Side-chain requirements of an antibody Fv directed at a bacterial CPCC domain

A phenylalanine ends the target chain, presenting an aromatic ring beside the terminal carboxylate. The target was a bacterial cysteine-rich CPCC domain-containing protein, possibly a single domain of it. All structures and binding outcomes described here were computed, and none was measured.

Target sequence: MIRCPCCGYLTIVDKEDKNLIQDVCPVCFWQYNTKAINNPDKIIEPNVVSLNEAKKNYKEYKASSKLGSINAREPMDDELF

Starting Fv: VH: EVQLQQSGAELVKPGASVKLSCTASGFTDDKFNMHWVKQRPEKGLEWIGRINPDSGITKYDPKFQDKATITADTSSNTAYLQLSSLTSEDTAVYYCAGLTVFGEDYWGQGTTLTVSS VL: DIQMTQSPASLSASVGETVTITCRASGNIYNALAWYQQKQGKSPQLLVYNANNLQDGVPSRFSGSGSGTQYSLKINSLQPEDFGSYYCQHRYTPPGTFGGGTKLEIK

Predicted complex (target, then binder):
């Protein structure tokens, strides 16, 4: 398990193929993607916003994008620090 | 903004127990756990453990597992650190802290515990 | 459990100098690294979170860097108010251990 780069909660399964679409953070709906991490101001599909925009969105409305907000949830205890 | 207010200084004898408190006030929309940190003079900061104040679930550093008990009372927004079988090694300043994942930390002012015969 | 090794333990420097403090983690902490400043008699104050994000209100002469198991805090153009103790802490998974600290003294 690793922390989501958007919301920081421990929600991402550390798999050998970290670019799989099923690596979606259940808290903020960010798609884990090393390309997006390395290019935080670029929009990298399947995400609809850049990582830096997603971080701002999470502070504002607790999801990485408006599109993902319907699927967002509060963090669980073991996802906090 | 959250503020953490800790209970006052304690002077206790070896072998006794003590219960320190940390009360949160203010507002944030970020979830956080309440952490306890020990600081002996010239020994630096030591992480004791943390509690989720809503679930009551705790985690401890193994070296404090048999020394410390962390509890919370959600009705009063208060977390507690109980230290048992006190020795001179327990003489320290104890901090409570609300540690968020990205950015905002809330620290209490610290409580000085002195264990002396 | 992940242990943090911080160096140096103490450091003397003059105003205007640049200093660097390092922390090594015993395992990968995926940039979940915080840096604190502590003035004598005060609570720790967060300087840097997630390895390289400067906390609001912290002067830009402070910067954090690193990845994996190796991390650094750099202070450019050291000021008199920068003396005190500095600690790293990982925030990856409990226990969130601290480094041993660095006491920074101004000459």
């Amino acid at each position: 398990m690793i922390r989501c780069p958007c919301c920081g909660y421990l929600t991402i399964v550390d798999k050998e193929d970290k670019n799989l679409i099923q690596d979606v953070c259940p808290v903020c709906f960010w798609q884990y993607n090393t390309k997006a991490i390395n290019n935080p101001d670029k929009i990298i599909e399947p995400n609809v916003v850049s990582l830096n925009e997603a971080k701002k969105n999470y502070k504002e409305y607790k999801a990485s994008s408006k599109l993902g907000s319907i699927n967002a949830r509060e963090p669980m205890d073991d996802e906090l620090f | 903004e959250v503020q953490l207010q800790q209970s006052g200084a304690e002077l206790v004898k070896p072998g006794a127990s003590v219960k320190l408190s940390c009360t949160a006030s203010g507002f944030t929309d970020d979830k956080f756990n309440m952490h306890w940190v020990k600081q002996r003079p010239e020994k630096g900061l030591e992480w004791i453990g943390r509690i989720n104040p809503d679930s009551g679930i705790t985690k401890y550093d193994p070296k404090f597992q048999d020394k410390a008990t962390i509890t919370a009372d959600t009705s009063s927004n208060t977390a507690y650190l109980q230290l048992s079988s006190l020795t001179s090694e327990d003489t320290a300043v104890y901090y409570c802290a609300g540690l968020t994942v990205f950015g905002e930390d809330y620290w209490g002012q610290g409580t000085t515990l002195t264990v002396s015969s | 459990d992940i242990q943090m090794t911080q160096s140096p333990a103490s450091l003397s420097a003059s105003v205007g100098e640049t200093v660097t403090i390092t922390c090594r983690a015993s395992g990968n902490i995926y940039n979940a690294l915080a840096w604190y400043q502590q003035k004598q008699g005060k609570s720790p104050q967060l300087l840097v979170y997630n390895a390289n994000n400067l906390q609001d209100g912290v002067p830009s002469r402070f910067s954090g860097s690193g990845s994996g198991t190796q991390y650094s805090l750099k202070i450019n153009s050291l000021q008199p108010e920068d003396f005190g103790s500095y600690y790293c802490q990982h925030r990856y998974t409990p226990p969130g251990t601290f480094g041993g600290g660095t006491k920074l003294e101004i000459k």

Numbering runs sequentially along each chain, and binder residues are labelled heavy or light. In the starting model, heavy H35 and L99 and light R91 and P94 surrounded target F81. Heavy CDR-H2 met target D77, CDR-H1 reached target K62, and the light chain lay against the target's N-terminus. Each candidate was made from, and compared with, the best design so far, initially this Fv.

(1) Heavy L99T + light G96P was predicted to impair binding. Both CDR3 positions had bordered target F81, the leucine packing against it and the glycine only grazing it. No reliable pose emerged. A smaller, polar threonine or a rigid proline could each have disturbed the ring's surroundings.

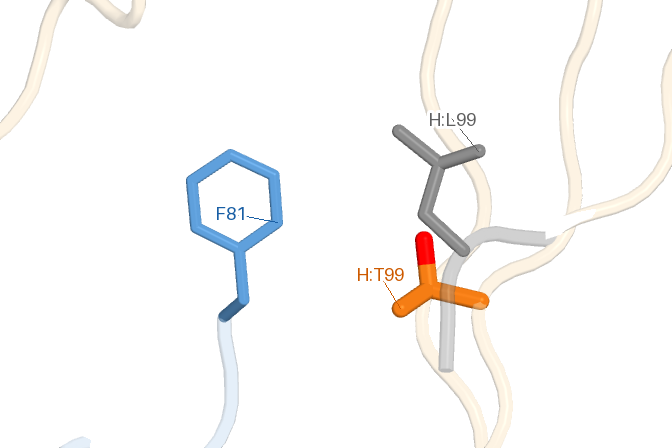
Heavy L99T beside target F81, with the variant laid onto the earlier pose; close-ups show old side chains in gray, new ones in orange and target residues in blue. Dashes in these pictures mark polar contacts in a single prediction; some don't hold up in repeat predictions, and the text doesn't count them.

(2) Predicted binding was weaker with heavy T100D + light G96A, and the complex could not be modelled with confidence. Heavy T100, in CDR-H3, had made no consistent contact. Alanine added just a methyl group near target F81, but its effect could not be separated from that of the new charge.

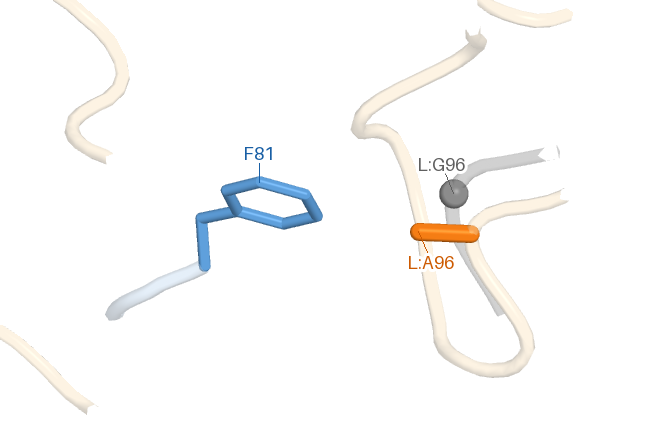
Light G96A beside target F81.

(3) Heavy I57A + light R91G was expected to hurt. The isoleucine, in CDR-H2, had rested against target D77, while the arginine, in CDR-L3, had packed on target F81 and hydrogen-bonded through its backbone to target R3. Trimming both plausibly removed too much contact surface, and the pose became uncertain.

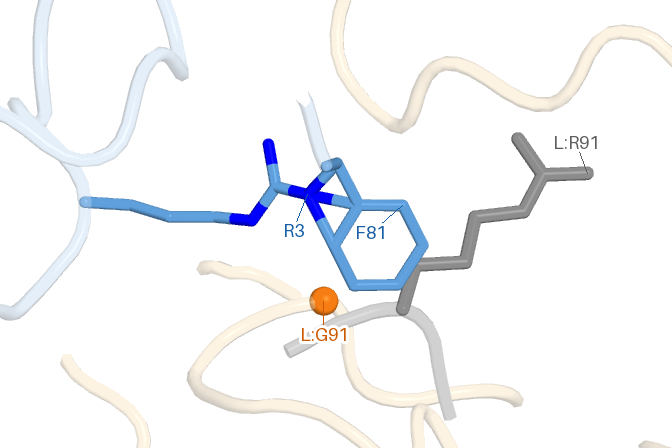
Light R91G with target R3 and F81.

(4) Heavy R50N + light Y30Q left predicted binding about the same. Heavy position 50 gave up its salt bridge to target D77, and other CDR-H2 contacts there disappeared. Light position 30, in CDR-L1, exchanged target I2 and D14 for a hydrogen bond to target Y32 and packing on I37. The new contacts may have offset the losses.

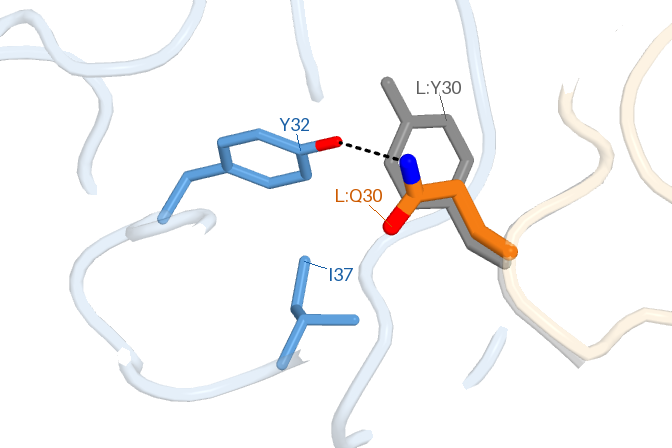
Light Y30Q with target Y32 and I37, the old binder laid onto the new pose.

(5) With heavy N33H + T100D, little change in binding was expected. The CDR-H1 histidine kept the asparagine's contacts with target L80 and the F81 backbone, adding packing and a hydrogen bond at target D77. The aspartate made no lasting contact. Its apparent tolerance here cast suspicion on light G96A in candidate 2.

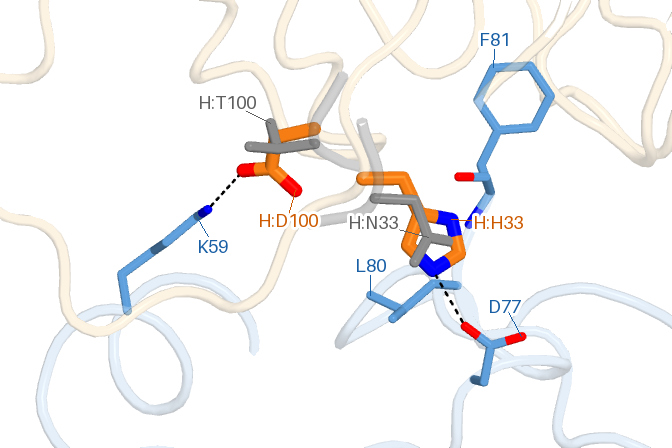
Heavy N33H + T100D with target K59, D77, L80 and F81.

(6) Heavy D30E + light G96Y was predicted to weaken binding and gave no dependable pose. Glutamate retained the charge that had paired with target K62, whereas tyrosine put a large ring in place of glycine next to target F81. Crowding there seemed the likelier explanation.

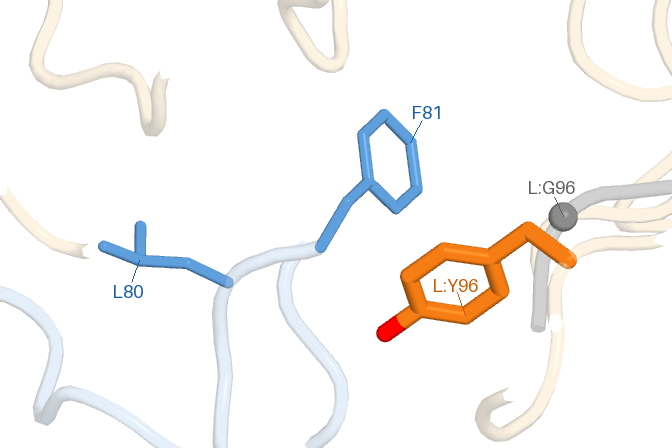
Light G96Y with target L80 and F81.

(7) Heavy F102G + light R91K made no appreciable difference to predicted binding. Lysine, also long and basic, preserved the packing on target F81 and the backbone hydrogen bond to target R3. Glycine lost the CDR-H3 contact with target C7, while heavy V101 gained one with target R3, suggesting that the ring was dispensable in this setting.

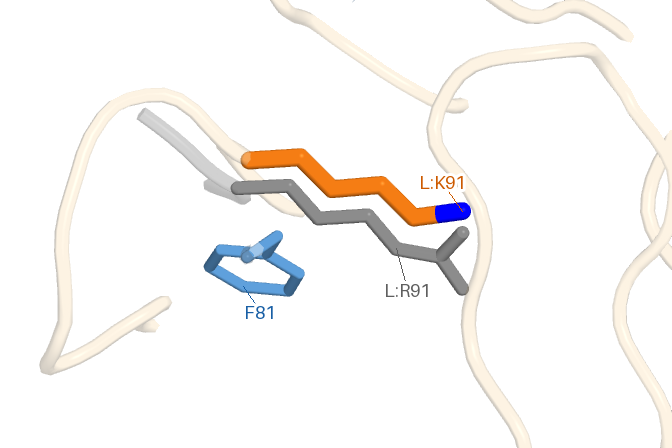
Light R91K beside target F81.

(8) For heavy L99Y + light G96S, predicted binding was far weaker, with no credible pose. Both edits brought hydroxyl groups toward target F81, where leucine and glycine had been. Unsatisfied polar groups or crowding might have been responsible, and neither edit could be singled out.

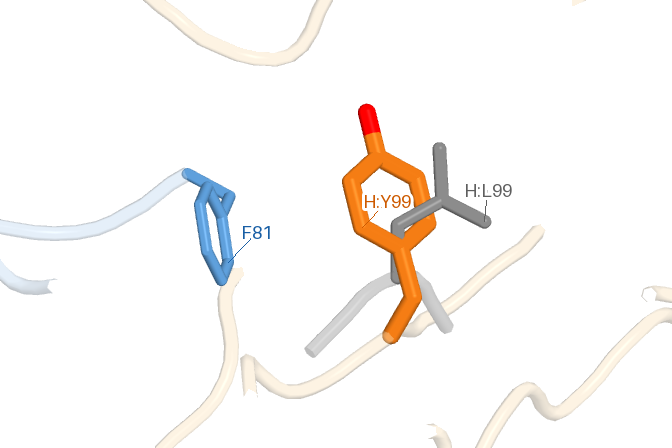
Heavy L99Y beside target F81.

(9) Heavy D30A + F102Y was expected neither to help nor to hurt. Alanine removed one CDR-H1 salt bridge to target K62, although heavy D29 still supplied another. The tyrosine lay against the helical target residues Y58 and K59, whereas phenylalanine had contacted target C7.

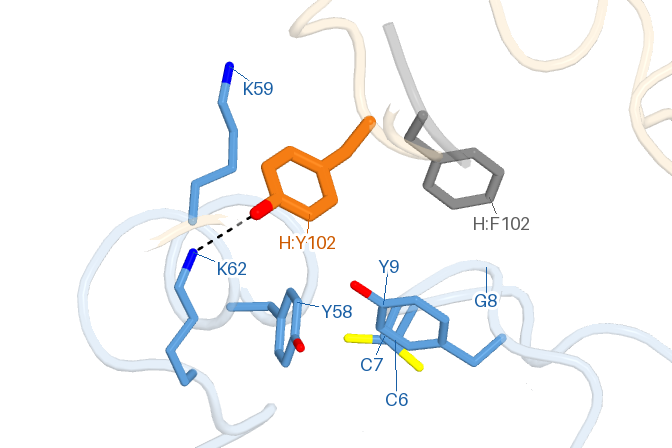
Heavy F102Y with target C6, C7, G8, Y9, Y58, K59 and K62.

(10) Heavy N52F + light R91K was expected to hurt, and its placement on the target was unresolved. The CDR-H2 asparagine had hydrogen-bonded to target D77. Since the lysine had been tolerated in candidate 7, the more probable cause was a bulky, nonpolar ring facing that carboxylate.

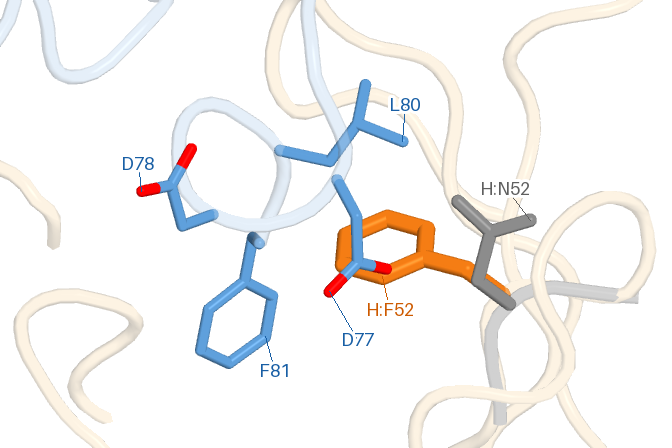
Heavy N52F with target D77, D78, L80 and F81, the variant laid onto the earlier pose.

(11) Predicted binding was essentially unchanged by heavy N33H + light Q55E. Histidine again added contacts with target D77, but heavy R50 traded its salt bridge there for contacts with target F81. Light position 55, in CDR-L2, had no steady partner before or after.

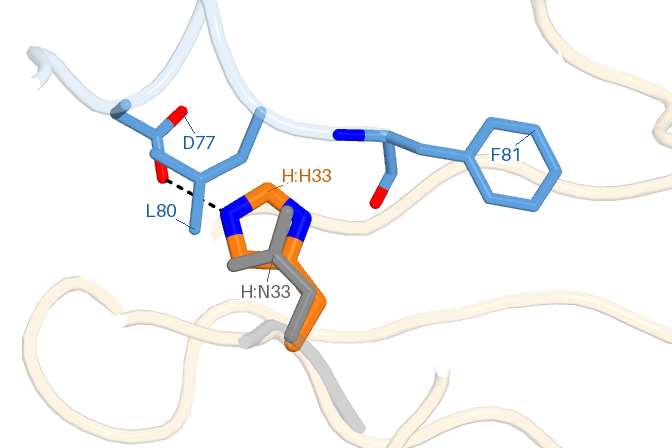
Heavy N33H with target D77, L80 and F81.

(12) Heavy N33H + light A32D was predicted to improve binding, and both edits were carried forward. In CDR-L1, where alanine had made no regular contact, aspartate formed a salt bridge with target R3. Histidine hydrogen-bonded to target D77 and packed on D77, L80 and F81. Because N33H had brought no gain in two other pairings, the new charge pair probably mattered, although it was never tested alone.

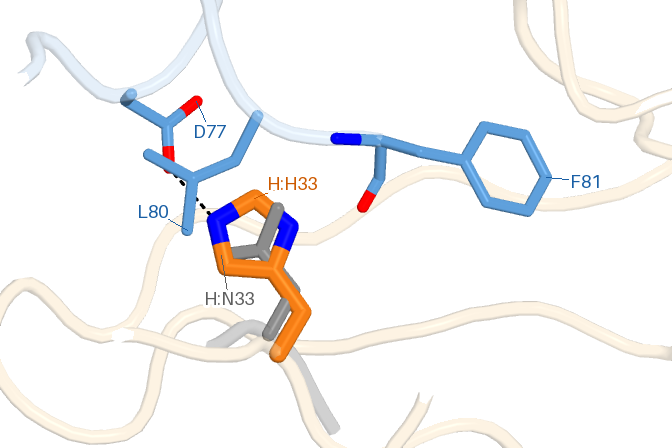
Heavy N33H among target D77, L80 and F81.

(13) Predicted binding was stronger again with heavy L99F + light Y92R, which became the best design so far. Phenylalanine maintained the packing on target F81, possibly filling the space better than leucine without tyrosine's hydroxyl. The CDR-L3 arginine kept a hydrogen bond to the target M1 backbone but lost the contacts with target R3 and L10. Heavy H33 also swapped its bond to the target F81 backbone for one to the D77 backbone. These contacts did not establish which edit helped.

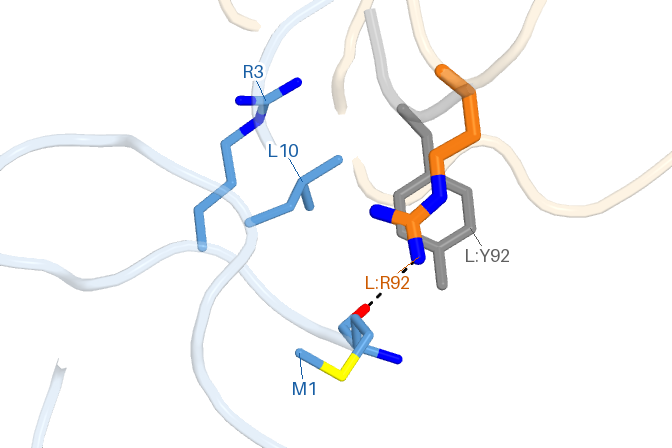
Light Y92R with target M1, R3 and L10.

(14) Heavy S55G + light G96V was predicted to impair binding severely, leaving no trustworthy pose. The CDR-H2 serine had only brushed target D77, while valine introduced a branched side chain near target F81. Every replacement of light G96 had now accompanied an uncertain pose, implying a need for glycine's small size or backbone freedom, though each came with a second edit.

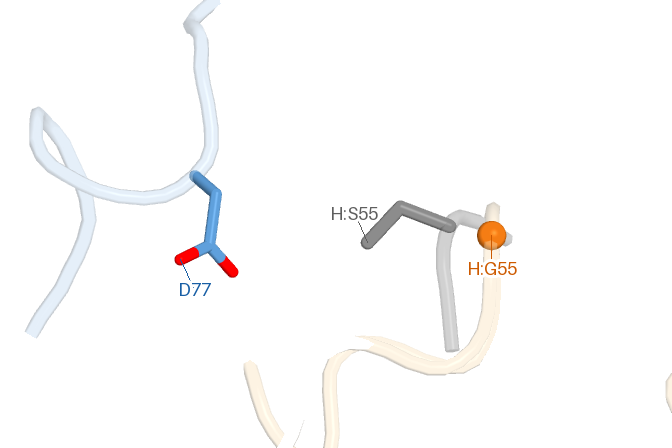
Heavy S55G beside target D77.

(15) With heavy V101W + F102E, predicted binding fell. Tryptophan packed on target C7 and G8, whereas valine had covered G8 and Y9. Glutamate retained only target K59 from the phenylalanine's contacts with C7, Y58 and K59. This largely nonpolar patch may have suited the added bulk or charge poorly.

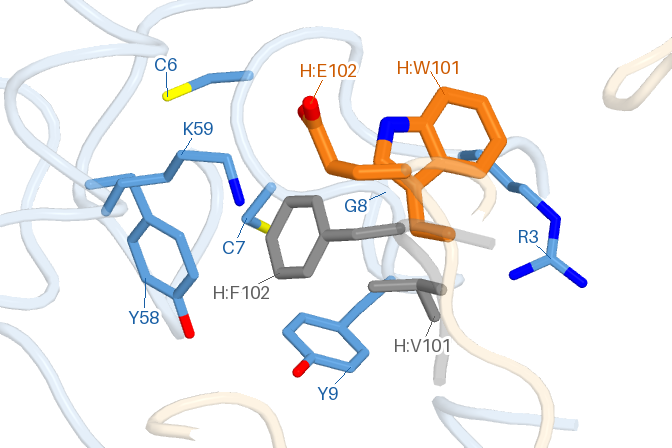
Heavy V101W + F102E with target R3, C6, C7, G8, Y9, Y58 and K59.

(16) Heavy H35P + light T93N was expected to hurt greatly. Proline lost the histidine's packing on target F81 and its hydrogen bond to that residue's backbone, and heavy H33 and F99 also ceased to pack there. Light position 93 skimmed target F81 both before and after, so the proline was the more plausible cause.

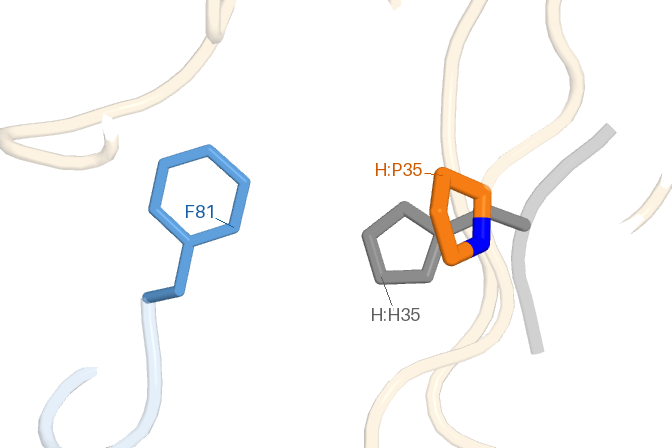
Heavy H35P beside target F81.

(17) Heavy F102Y + light R91H gave much weaker predicted binding. Tyrosine gained a hydrogen bond to the target C6 backbone but left Y58, and heavy D29 lost its salt bridge to target K62. The histidine still packed on target F81. Tolerance of F102Y in candidate 9, on an earlier background, pointed tentatively to R91H, but the contacts did not explain so large a decline.

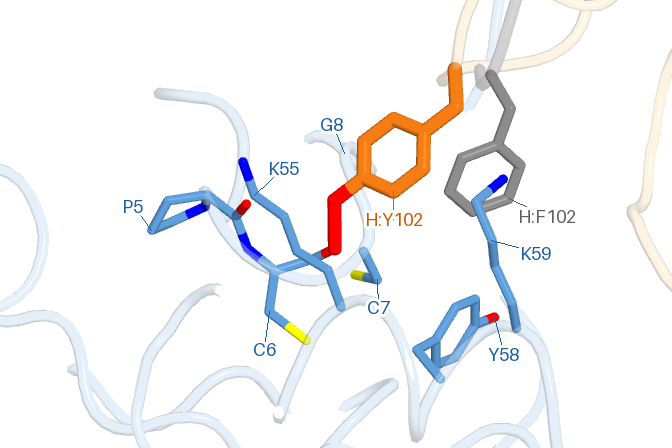
Heavy F102Y with target P5, C6, C7, G8, K55, Y58 and K59.

The best design overall was candidate 13, carrying heavy N33H + L99F and light A32D + Y92R. Its predicted binding was far stronger than that of the starting Fv, and its interface was modelled with moderate confidence.

Final Fv: VH: EVQLQQSGAELVKPGASVKLSCTASGFTDDKFHMHWVKQRPEKGLEWIGRINPDSGITKYDPKFQDKATITADTSSNTAYLQLSSLTSEDTAVYYCAGFTVFGEDYWGQGTTLTVSS VL: DIQMTQSPASLSASVGETVTITCRASGNIYNDLAWYQQKQGKSPQLLVYNANNLQDGVPSRFSGSGSGTQYSLKINSLQPEDFGSYYCQHRRTPPGTFGGGTKLEIK

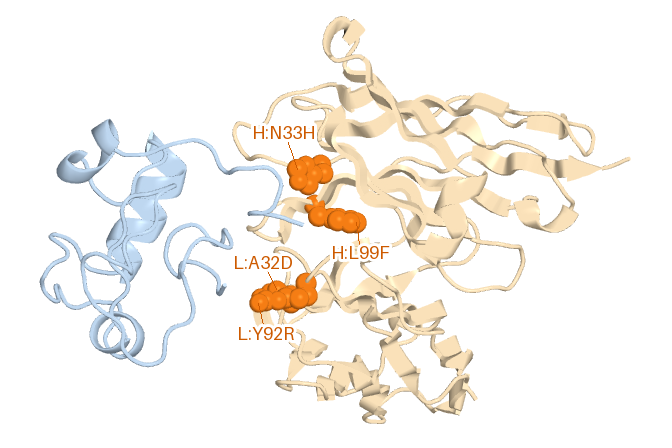
The final complex, with the target in pale blue, the binder in pale orange and side chains differing from the start as orange spheres.

Above all, the predictions favored a close enclosure for target F81: histidine at heavy 35, phenylalanine or leucine at heavy 99, a long basic side chain at light 91 and glycine at light 96, with heavy W47 and light P94 completing the lining. At target D77 they favored hydrogen-bond donors, such as heavy H33 and N52. Acidic partners suited the target's basic residues, light D32 at R3 and heavy D29 at K62. Heavy V101 covered target G8 and Y9, and light R92 reached the target M1 backbone, while heavy 30 and 102 appeared more permissive. On the evidence of paired edits, the changes to avoid were any side chain at light 96, proline at heavy 35, hydroxyl-bearing residues at heavy 99, glycine or histidine at light 91, a nonpolar ring at heavy 52, and combined bulk and negative charge at heavy 101 and 102.